Editing a minibinder against the nucleoid-associated protein HYZ27_01990

The target is the bacterial nucleoid-associated protein HYZ27_01990.

Target sequence: MDLSNLMQMAGQLREQLAQAQAQARELRIEGEAGGGLVRVVMNGQHEVLEIVIDPKALADKALLEDLLRAAFNQASARVQESVRDRMGGFARSFGIDLSALGLGR

Starting binder sequence: SSSSSLSASKRRKIRVIKSKLERIEILIPLAPFFVDFLFERLKRELGKGRGRLEIDTDLIRAQRDQYDDLEDMIDDTVDEIKELAD

Predicted structure:
């Protein structure tokens, strides 16, 4: 009966999703700005885990805001690249052609 | 197990459910890329004249929502399977 097979497939997809989320959560990616005056650490789900600000950056609010934006954007871009590489491995395991989906050039 | 007495309506619903699961399978590894693609489309659709990207925090939010959406899609599909089994 195809219903039993469909339920089994759904269970397998839950496991695959949990594995993808777990792998993303385990990543630690850092972005920085101002020669290290501001550092932001994210995981692969773009959750901010740490923000480290050198006290020197606190003296100038506008500078701090610019450095935070830059550090945040750098961390986010690095997370995106890292997640893309890991998810490409999953797509390849299922025989999905990333270029056919407009993602892999 | 199998049943030779399944109606055409039930067979059609089974095919729809299978298609949904196959789409979810494709989306799971693409979730980060899908978020980027939607963000760029949203930016284009809004037609703002700024020319700079200033909403990276929205990207973070969209990324999390995509994973939650996939889990919800699986759960909804499971409920459809259970309904057919009754």

Every structure and binding outcome here comes from computation, not experiment.

1. The first mutant carries L30E, I74H and K82R. In the starting binder, our initial reference, Leu30 touches the target's Leu101, Ile74 its Ala10, Leu13 and Arg14, and Lys82 its Met7. Does the mutant retain, exceed or fall short of the reference's predicted binding? It falls far short, and no reliable complex emerges. A charge at hydrophobic position 30 is a plausible cause, though three edits share the result.

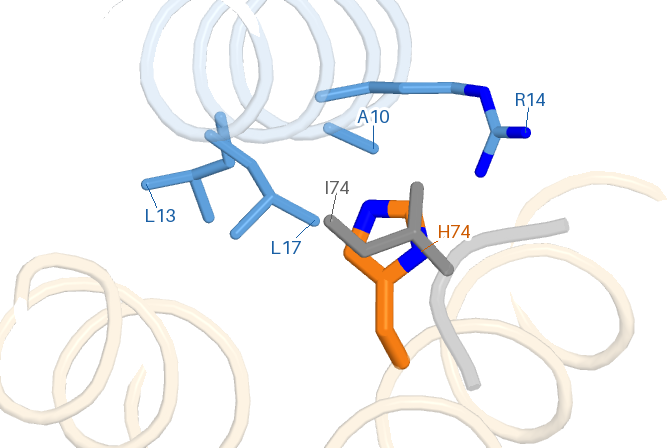
I74H near the target's Ala10, Leu13 and Arg14, with the old side chain gray, the new one orange and target residues blue. Each close-up shows one of several predicted models, with close polar atoms joined by dashes; the discussion ignores those that don't recur across predictions.

2. Take P29K, F33L, F39R and D56N. The binder's Pro29 meets the target's Met87 and Phe90, and Phe33 its Arg84 and Leu103; Phe39 and Asp56 have no steady partners. Would you expect these edits to loosen the hold? No, the modelled hold tightens, and this mutant becomes the reference. The binder shifts: Lys29 and Leu30 lie against the target's Phe90, Leu33 takes up its Met87, and Arg39 and Asn56 graze its Gln80 and Ser76, respectively. The binder's Asp36 loses a hydrogen bond to the target's Gln80. A better hydrophobic fit may outweigh that loss, but no edit can be credited alone.

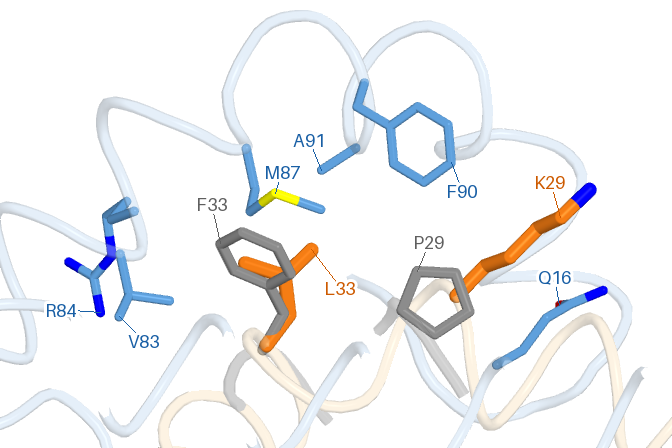
F33L and P29K near the target's Arg84, Met87 and Phe90, with the old binder laid onto the new pose.

3. Now consider E25G, R52V and L59F. The binder's Glu25 rests on the target's Leu13, while Arg52 and Leu59 make no lasting contact. Is this a worse binder than the reference? No, it is predicted to bind about the same, and the reference stays. Gly25 nearly loses the target's Leu13, while Val52 reaches its Arg69 and Phe59 its His46. These changes may offset one another or simply matter little.

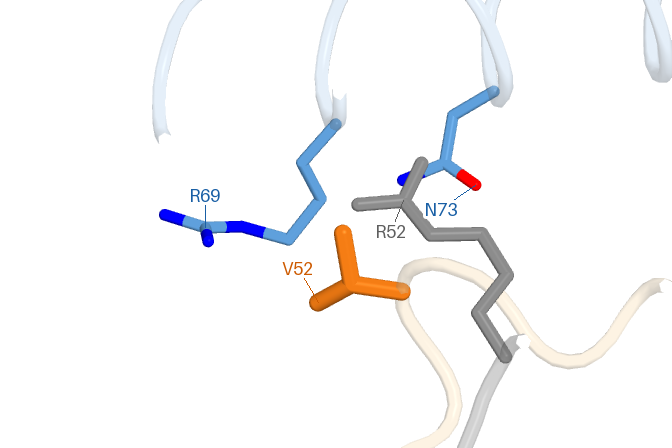
R52V near the target's Arg69 and Asn73, with the old binder laid onto the new pose.

4. Next come K18Q, I28T, E40M and L70G. The binder's Lys18 touches the target's Leu6, Ile28 its Leu13, Gln16 and Leu17, and Leu70 its Leu17; Glu40 brushes its Arg84. As we choose designs to keep, should this one bind worse? Yes, far worse by prediction, with no dependable placement. Thr28 and Gly70 both take hydrophobic surface away from the target's Leu17, and glycine can weaken a helix, so these two are the likely culprits.

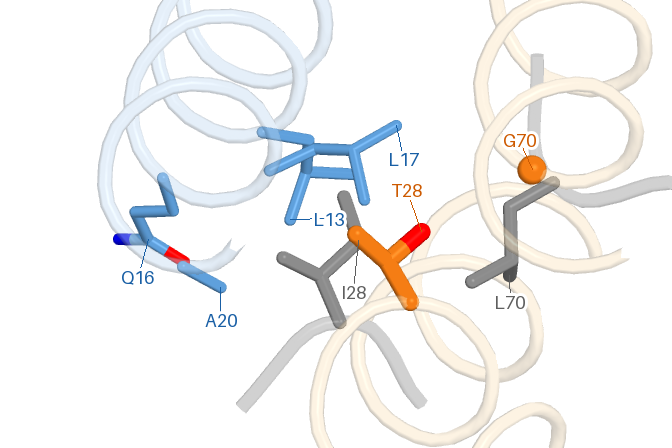
I28T and L70G beside the target's Leu13, Gln16 and Leu17.

5. Suppose we make E25T, L33F, N56Y and E71D. The binder's Glu25 contacts the target's Leu13 and Leu33 its Met87; Asn56 skims its Ser76, and Glu71 its Leu17. Would binding get stronger? No, it is predicted to weaken, so we keep the reference. Yet Phe33 spreads over the target's Val83, Arg86 and Met87, and Tyr56 meets its Met42, Phe72 and Ser76 and hydrogen-bonds to its Asn73. Thr25 and Asp71 touch the same partners as before. The contacts do not explain the loss: touching more need not mean fitting better.

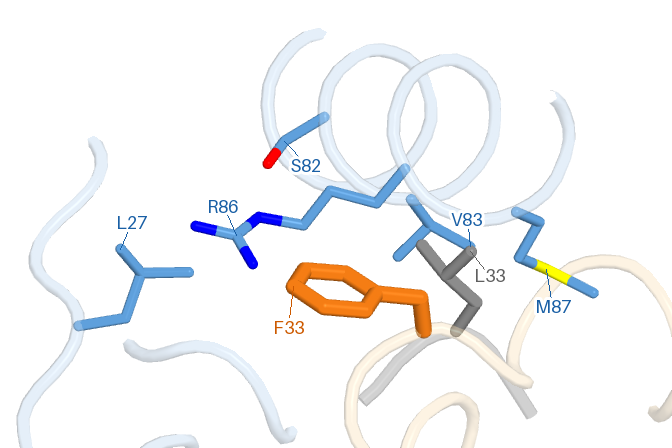
L33F near the target's Val83, Arg86 and Met87, with the old binder laid onto the new pose.

6. F37A removes a binder ring that lies against the target's Leu98. Does this mutant retain, exceed or fall short of the reference's predicted binding? It retains it, and the reference stands. Ala37 only grazes the target's Leu103, while the binder's Phe34 picks up the target's Leu101. The ring seems dispensable, perhaps because a neighbor compensates.

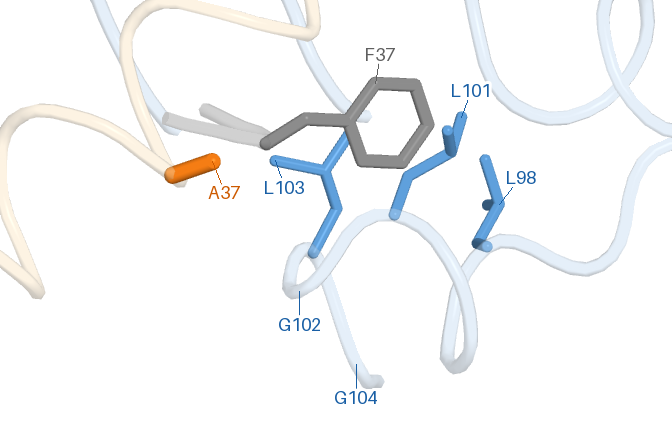
F37A near the target's Leu98, Leu101 and Leu103.

7. Try L21P, D36N, N56Q and Q63F. The binder's Leu21 nestles among the target's Leu6, Met9, Ala10 and Leu13, and Asp36 forms a salt bridge with its Arg84. Asn56 brushes the target's Ser76, and Gln63 meets its Gln45. Would you expect a looser hold? Yes, the predicted hold is much looser, and no trustworthy complex forms. Proline lacks the backbone hydrogen a helix needs, so Pro21 probably distorts a central contact, although the other edits may contribute.

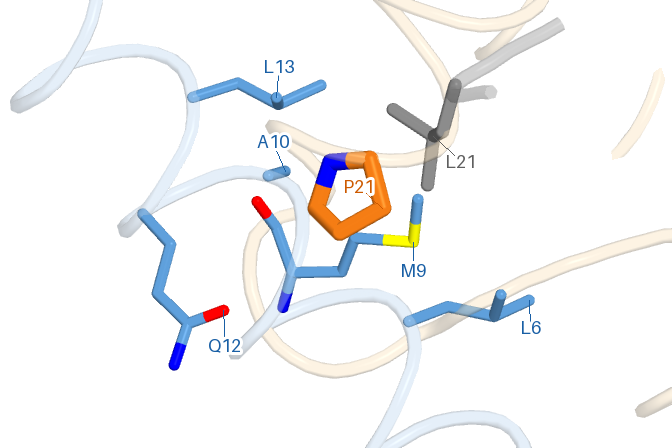
L21P among the target's Leu6, Met9, Ala10 and Leu13, with the mutant laid onto the earlier pose.

8. Here we have I26N, E40M and L59A. The binder's Ile26 leans on the target's Phe94, Glu40 skims its Arg84, and Leu59 has no regular partner. Is this a worse binder? Yes, it is computed to bind worse, and its position on the target is uncertain. Polar asparagine is likely a poor substitute against an aromatic ring, though Met40 has now appeared in two weaker mutants.

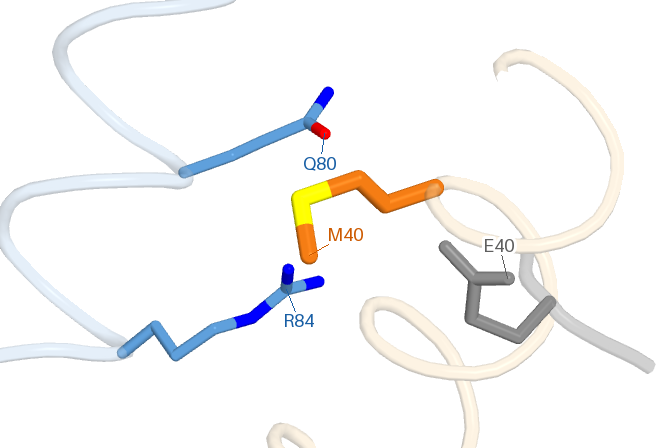
E40M near the target's Gln80 and Arg84, with the mutant laid onto the earlier pose.

9. Consider I24D, E25V and R39Q. The binder's Ile24 and Glu25 both contact the target's Leu13, and Arg39 just reaches its Gln80. In deciding what to keep, should we expect worse binding? Yes, predicted binding is far worse, with no convincing arrangement of the pair. Asp24 is the leading suspect, since burying a carboxylate against leucine costs it water and offers no polar partner.

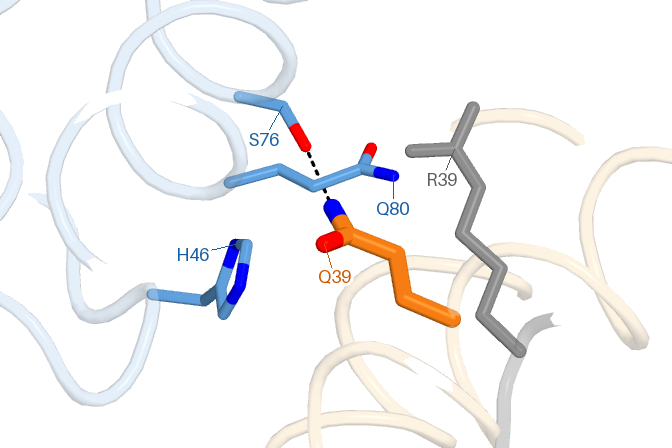
R39Q near the target's His46, Ser76 and Gln80.

10. I14V shortens a binder side chain that touches the target's Asp2, Leu3 and Leu6. Would binding get stronger? No, it should stay about the same, and the reference is unchanged. Val14 keeps only faint contact with the two leucines, suggesting that this edge of the interface can spare a carbon.

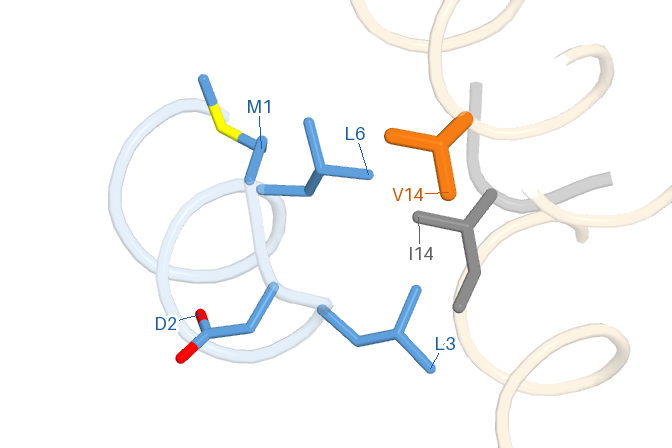
I14V beside the target's Asp2, Leu3 and Leu6.

11. Now take S4E, D36L and K82E. The binder's Ser4 has no steady contact, Asp36 pairs with the target's Arg84, and Lys82 grazes its Met7. Does the mutant retain, exceed or fall short of the reference's predicted binding? It exceeds it and becomes the reference. Leu36 gives up the salt bridge to settle against the target's Gln80, Val83 and Arg84, and the binder's Asn56 gains a hydrogen bond to the backbone of the target's His46. Glu4 and Glu82 make no new contacts, so Leu36 is the likeliest source, though untested alone. Burying nonpolar surface can be worth more than an exposed ion pair.

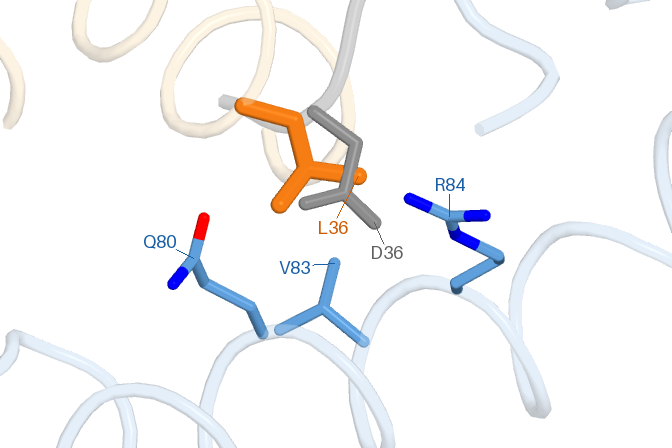
D36L beside the target's Gln80, Val83 and Arg84.

12. R39H replaces a binder arginine that now hydrogen-bonds to the target's Ser76 and Gln80. Would you expect the hold to loosen? No, it is predicted to tighten, and this mutant is the new reference. His39 keeps only the bond to the target's Gln80. Elsewhere, the binder's Gln63 bonds to the backbone of the target's Gln45, Ile26 meets its Phe94 and Lys18 its Met1, while some other contacts fade. The gain belongs to this one edit, perhaps because compact histidine lets the surrounding surfaces settle together.

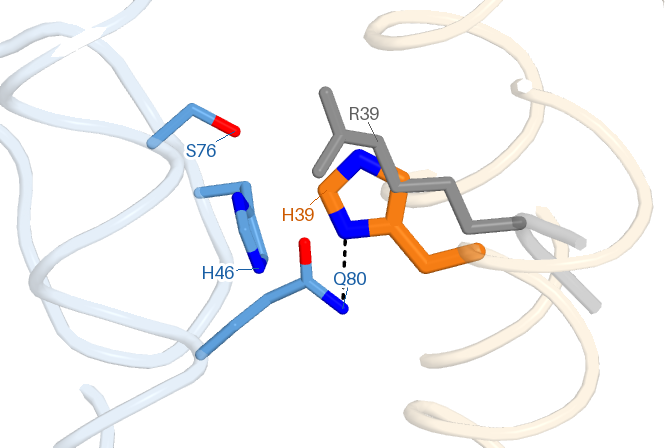
R39H near the target's His46, Ser76 and Gln80.

13. What about L6Y, K18H and E25G? The binder's own Leu6 has no stable partner. Its Lys18 touches the target's Met1 and Leu6, and its Glu25 touches the target's Leu13 and hydrogen-bonds to Gln16. Is the mutant a worse binder? No, modelled binding is about the same, so the reference remains. Tyr6 stays unengaged, His18 adds the target's Met9, and Gly25 loses most contact. With glycine tolerated twice, the side chain at 25 looks nonessential.

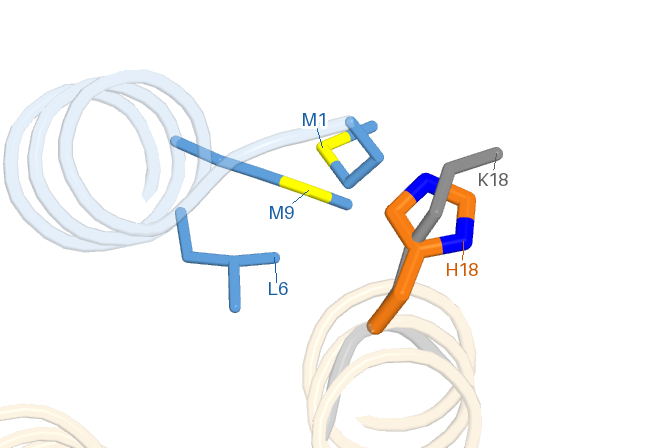
K18H beside the target's Met1, Leu6 and Met9.

14. Take L30K, F37L and E82A. The binder's Leu30 sits against the target's Phe90 and Phe94, Phe37 meets its Leu103, and Glu82 brushes its Met7. Choosing what to keep, should we expect worse binding than the reference's? Yes, far worse by prediction. Lys30 loses both rings, while Leu37 and Ala82 preserve the old contacts. Since position 37 earlier accepted alanine, Lys30 is the probable cause. Charges of both signs at 30 have now accompanied large losses.

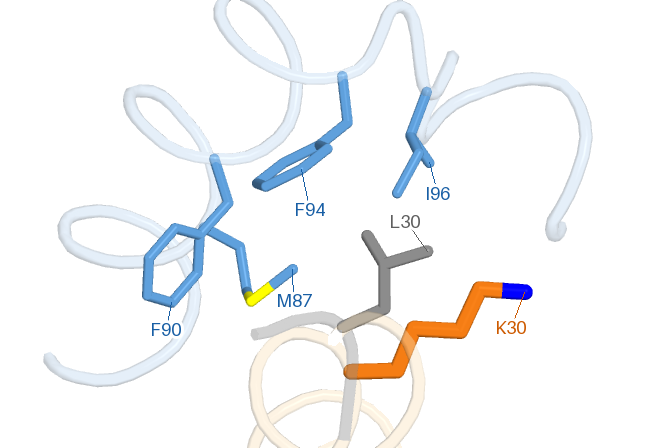
L30K near the target's Met87, Phe90 and Phe94.

15. Suppose the binder carries L21M, K29Y and Q63S. Its Leu21 contacts the target's Leu6, Met9, Ala10 and Leu13, Lys29 the target's Phe90, and Gln63 the target's Gln45, with a backbone hydrogen bond. Would binding get stronger? No, computed binding weakens, and the reference holds. Met21 and Tyr29 keep the same partners, but Ser63 loses the bond, and contacts with the target's Met1 disappear. Serine may be too short, or methionine may fit differently; we cannot separate them.

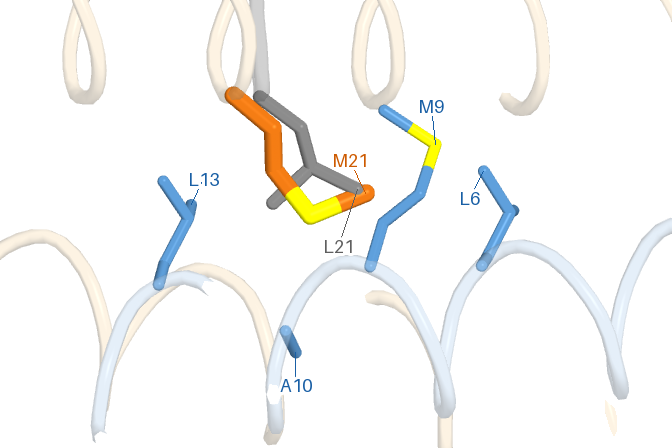
L21M among the target's Leu6, Met9, Ala10 and Leu13.

16. Consider L21V, E22Q, I26E and E40I. The binder's Leu21 has the partners just named, Glu22 touches the target's Met9, and Ile26 its Phe94; Glu40 bonds to its Gln80 and meets its Leu103. Does the mutant retain, exceed or fall short of the reference's predicted binding? It falls far short. Val21 no longer reaches the target's Leu6 and Ala10, the other three lose steady contact, and the bonds to the target's backbone at Gln45 and His46 vanish. A shorter anchor and a charge beside the phenylalanine plausibly add up.

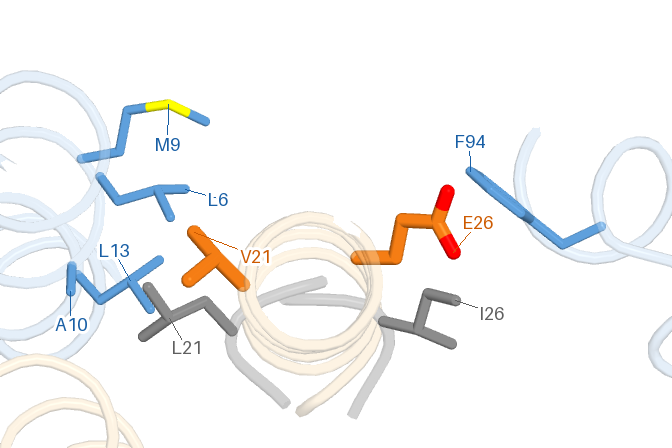
L21V and I26E near the target's Leu6, Met9, Ala10, Leu13 and Phe94.

17. L6Y now comes alone, replacing a binder leucine with no lasting target contact. Would you expect a looser hold? No, the predicted hold is essentially unchanged, and so is the reference. Tyr6 finds no partner either, presumably because it lies outside the interface.

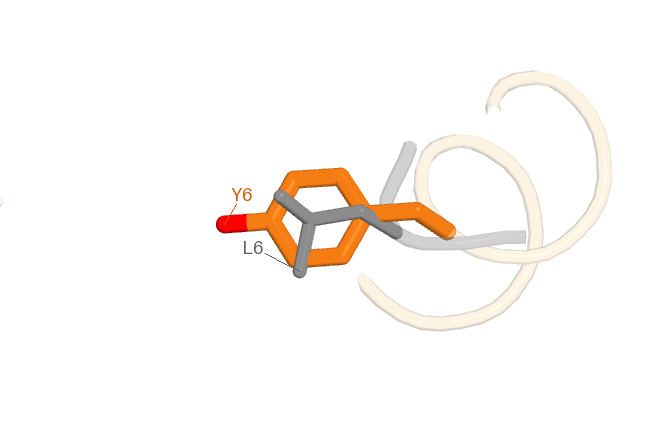
L6Y, with no target residue close enough to be drawn.

18. Take F37W, K43N and I74N. The binder's Phe37 touches the target's Leu103, Lys43 skims its Gln80, and Ile74 meets its Leu13 and Arg14. Is this a worse binder? No, it is predicted to bind about the same, and the reference stays. Trp37 grazes the target's Leu101 and Leu103, Asn43 loses contact, and Asn74 hydrogen-bonds to the backbone of the target's Ala10. That bond may repay the lost packing, showing how a polar residue can fit when it finds a partner.

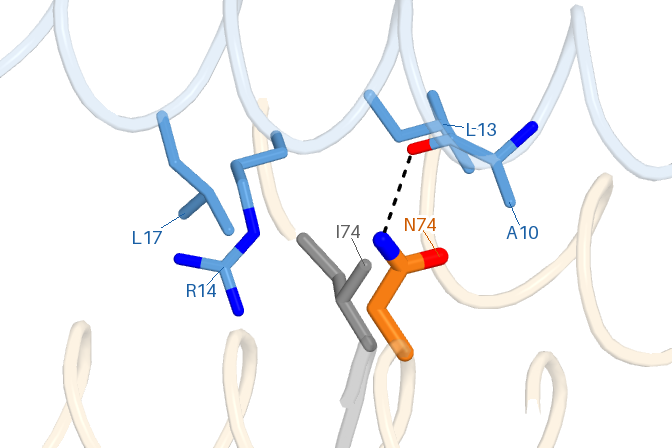
I74N beside the target's Ala10, Leu13 and Arg14.

The best design is mutant 12, which carries S4E, P29K, F33L, D36L, F39H, D56N and K82E relative to the start. It is predicted to bind far better than the starting binder, with a confidently modelled interface.

Final binder sequence: SSSESLSASKRRKIRVIKSKLERIEILIKLAPLFVLFLHERLKRELGKGRGRLEINTDLIRAQRDQYDDLEDMIDDTVDEIEELAD

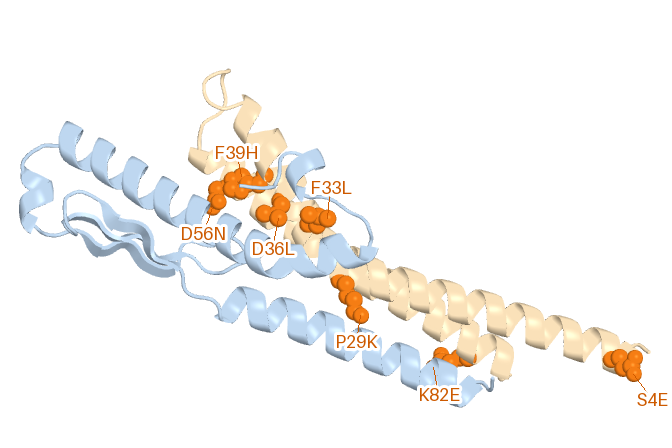
The whole final complex, with the target pale blue, the binder pale orange and side chains that differ from the start as orange spheres.

What does this target want? The predictions favor hydrophobic side chains against two helical surfaces. The target's stretch from Leu3 to Leu17 is covered by the binder's Leu21, Ile24, Ile28, Leu70 and Ile81. The target's Val83, Met87, Phe90 and Phe94 are met by the binder's Ile26, Leu30, Leu33 and Leu36.

Polar groups are favored where they have partners: the binder's His39 and Glu40 at the target's Gln80, and its Asn56 and Gln63 at the backbone of the target's His46 and Gln45. The binder's Asp75 also keeps a salt bridge to the target's Arg14, though no mutant tests it. Binder positions 6, 14, 18, 25, 37 and 74 each accept some substitutions.

The predictions argue against charged or polar residues at binder positions 24, 26 and 30, against replacing Leu21, especially with proline, and against trimming Ile28 and Leu70 together. These warnings are inferences from mutants with several edits; histidine in place of arginine at 39 is the only predicted gain shown by an edit on its own.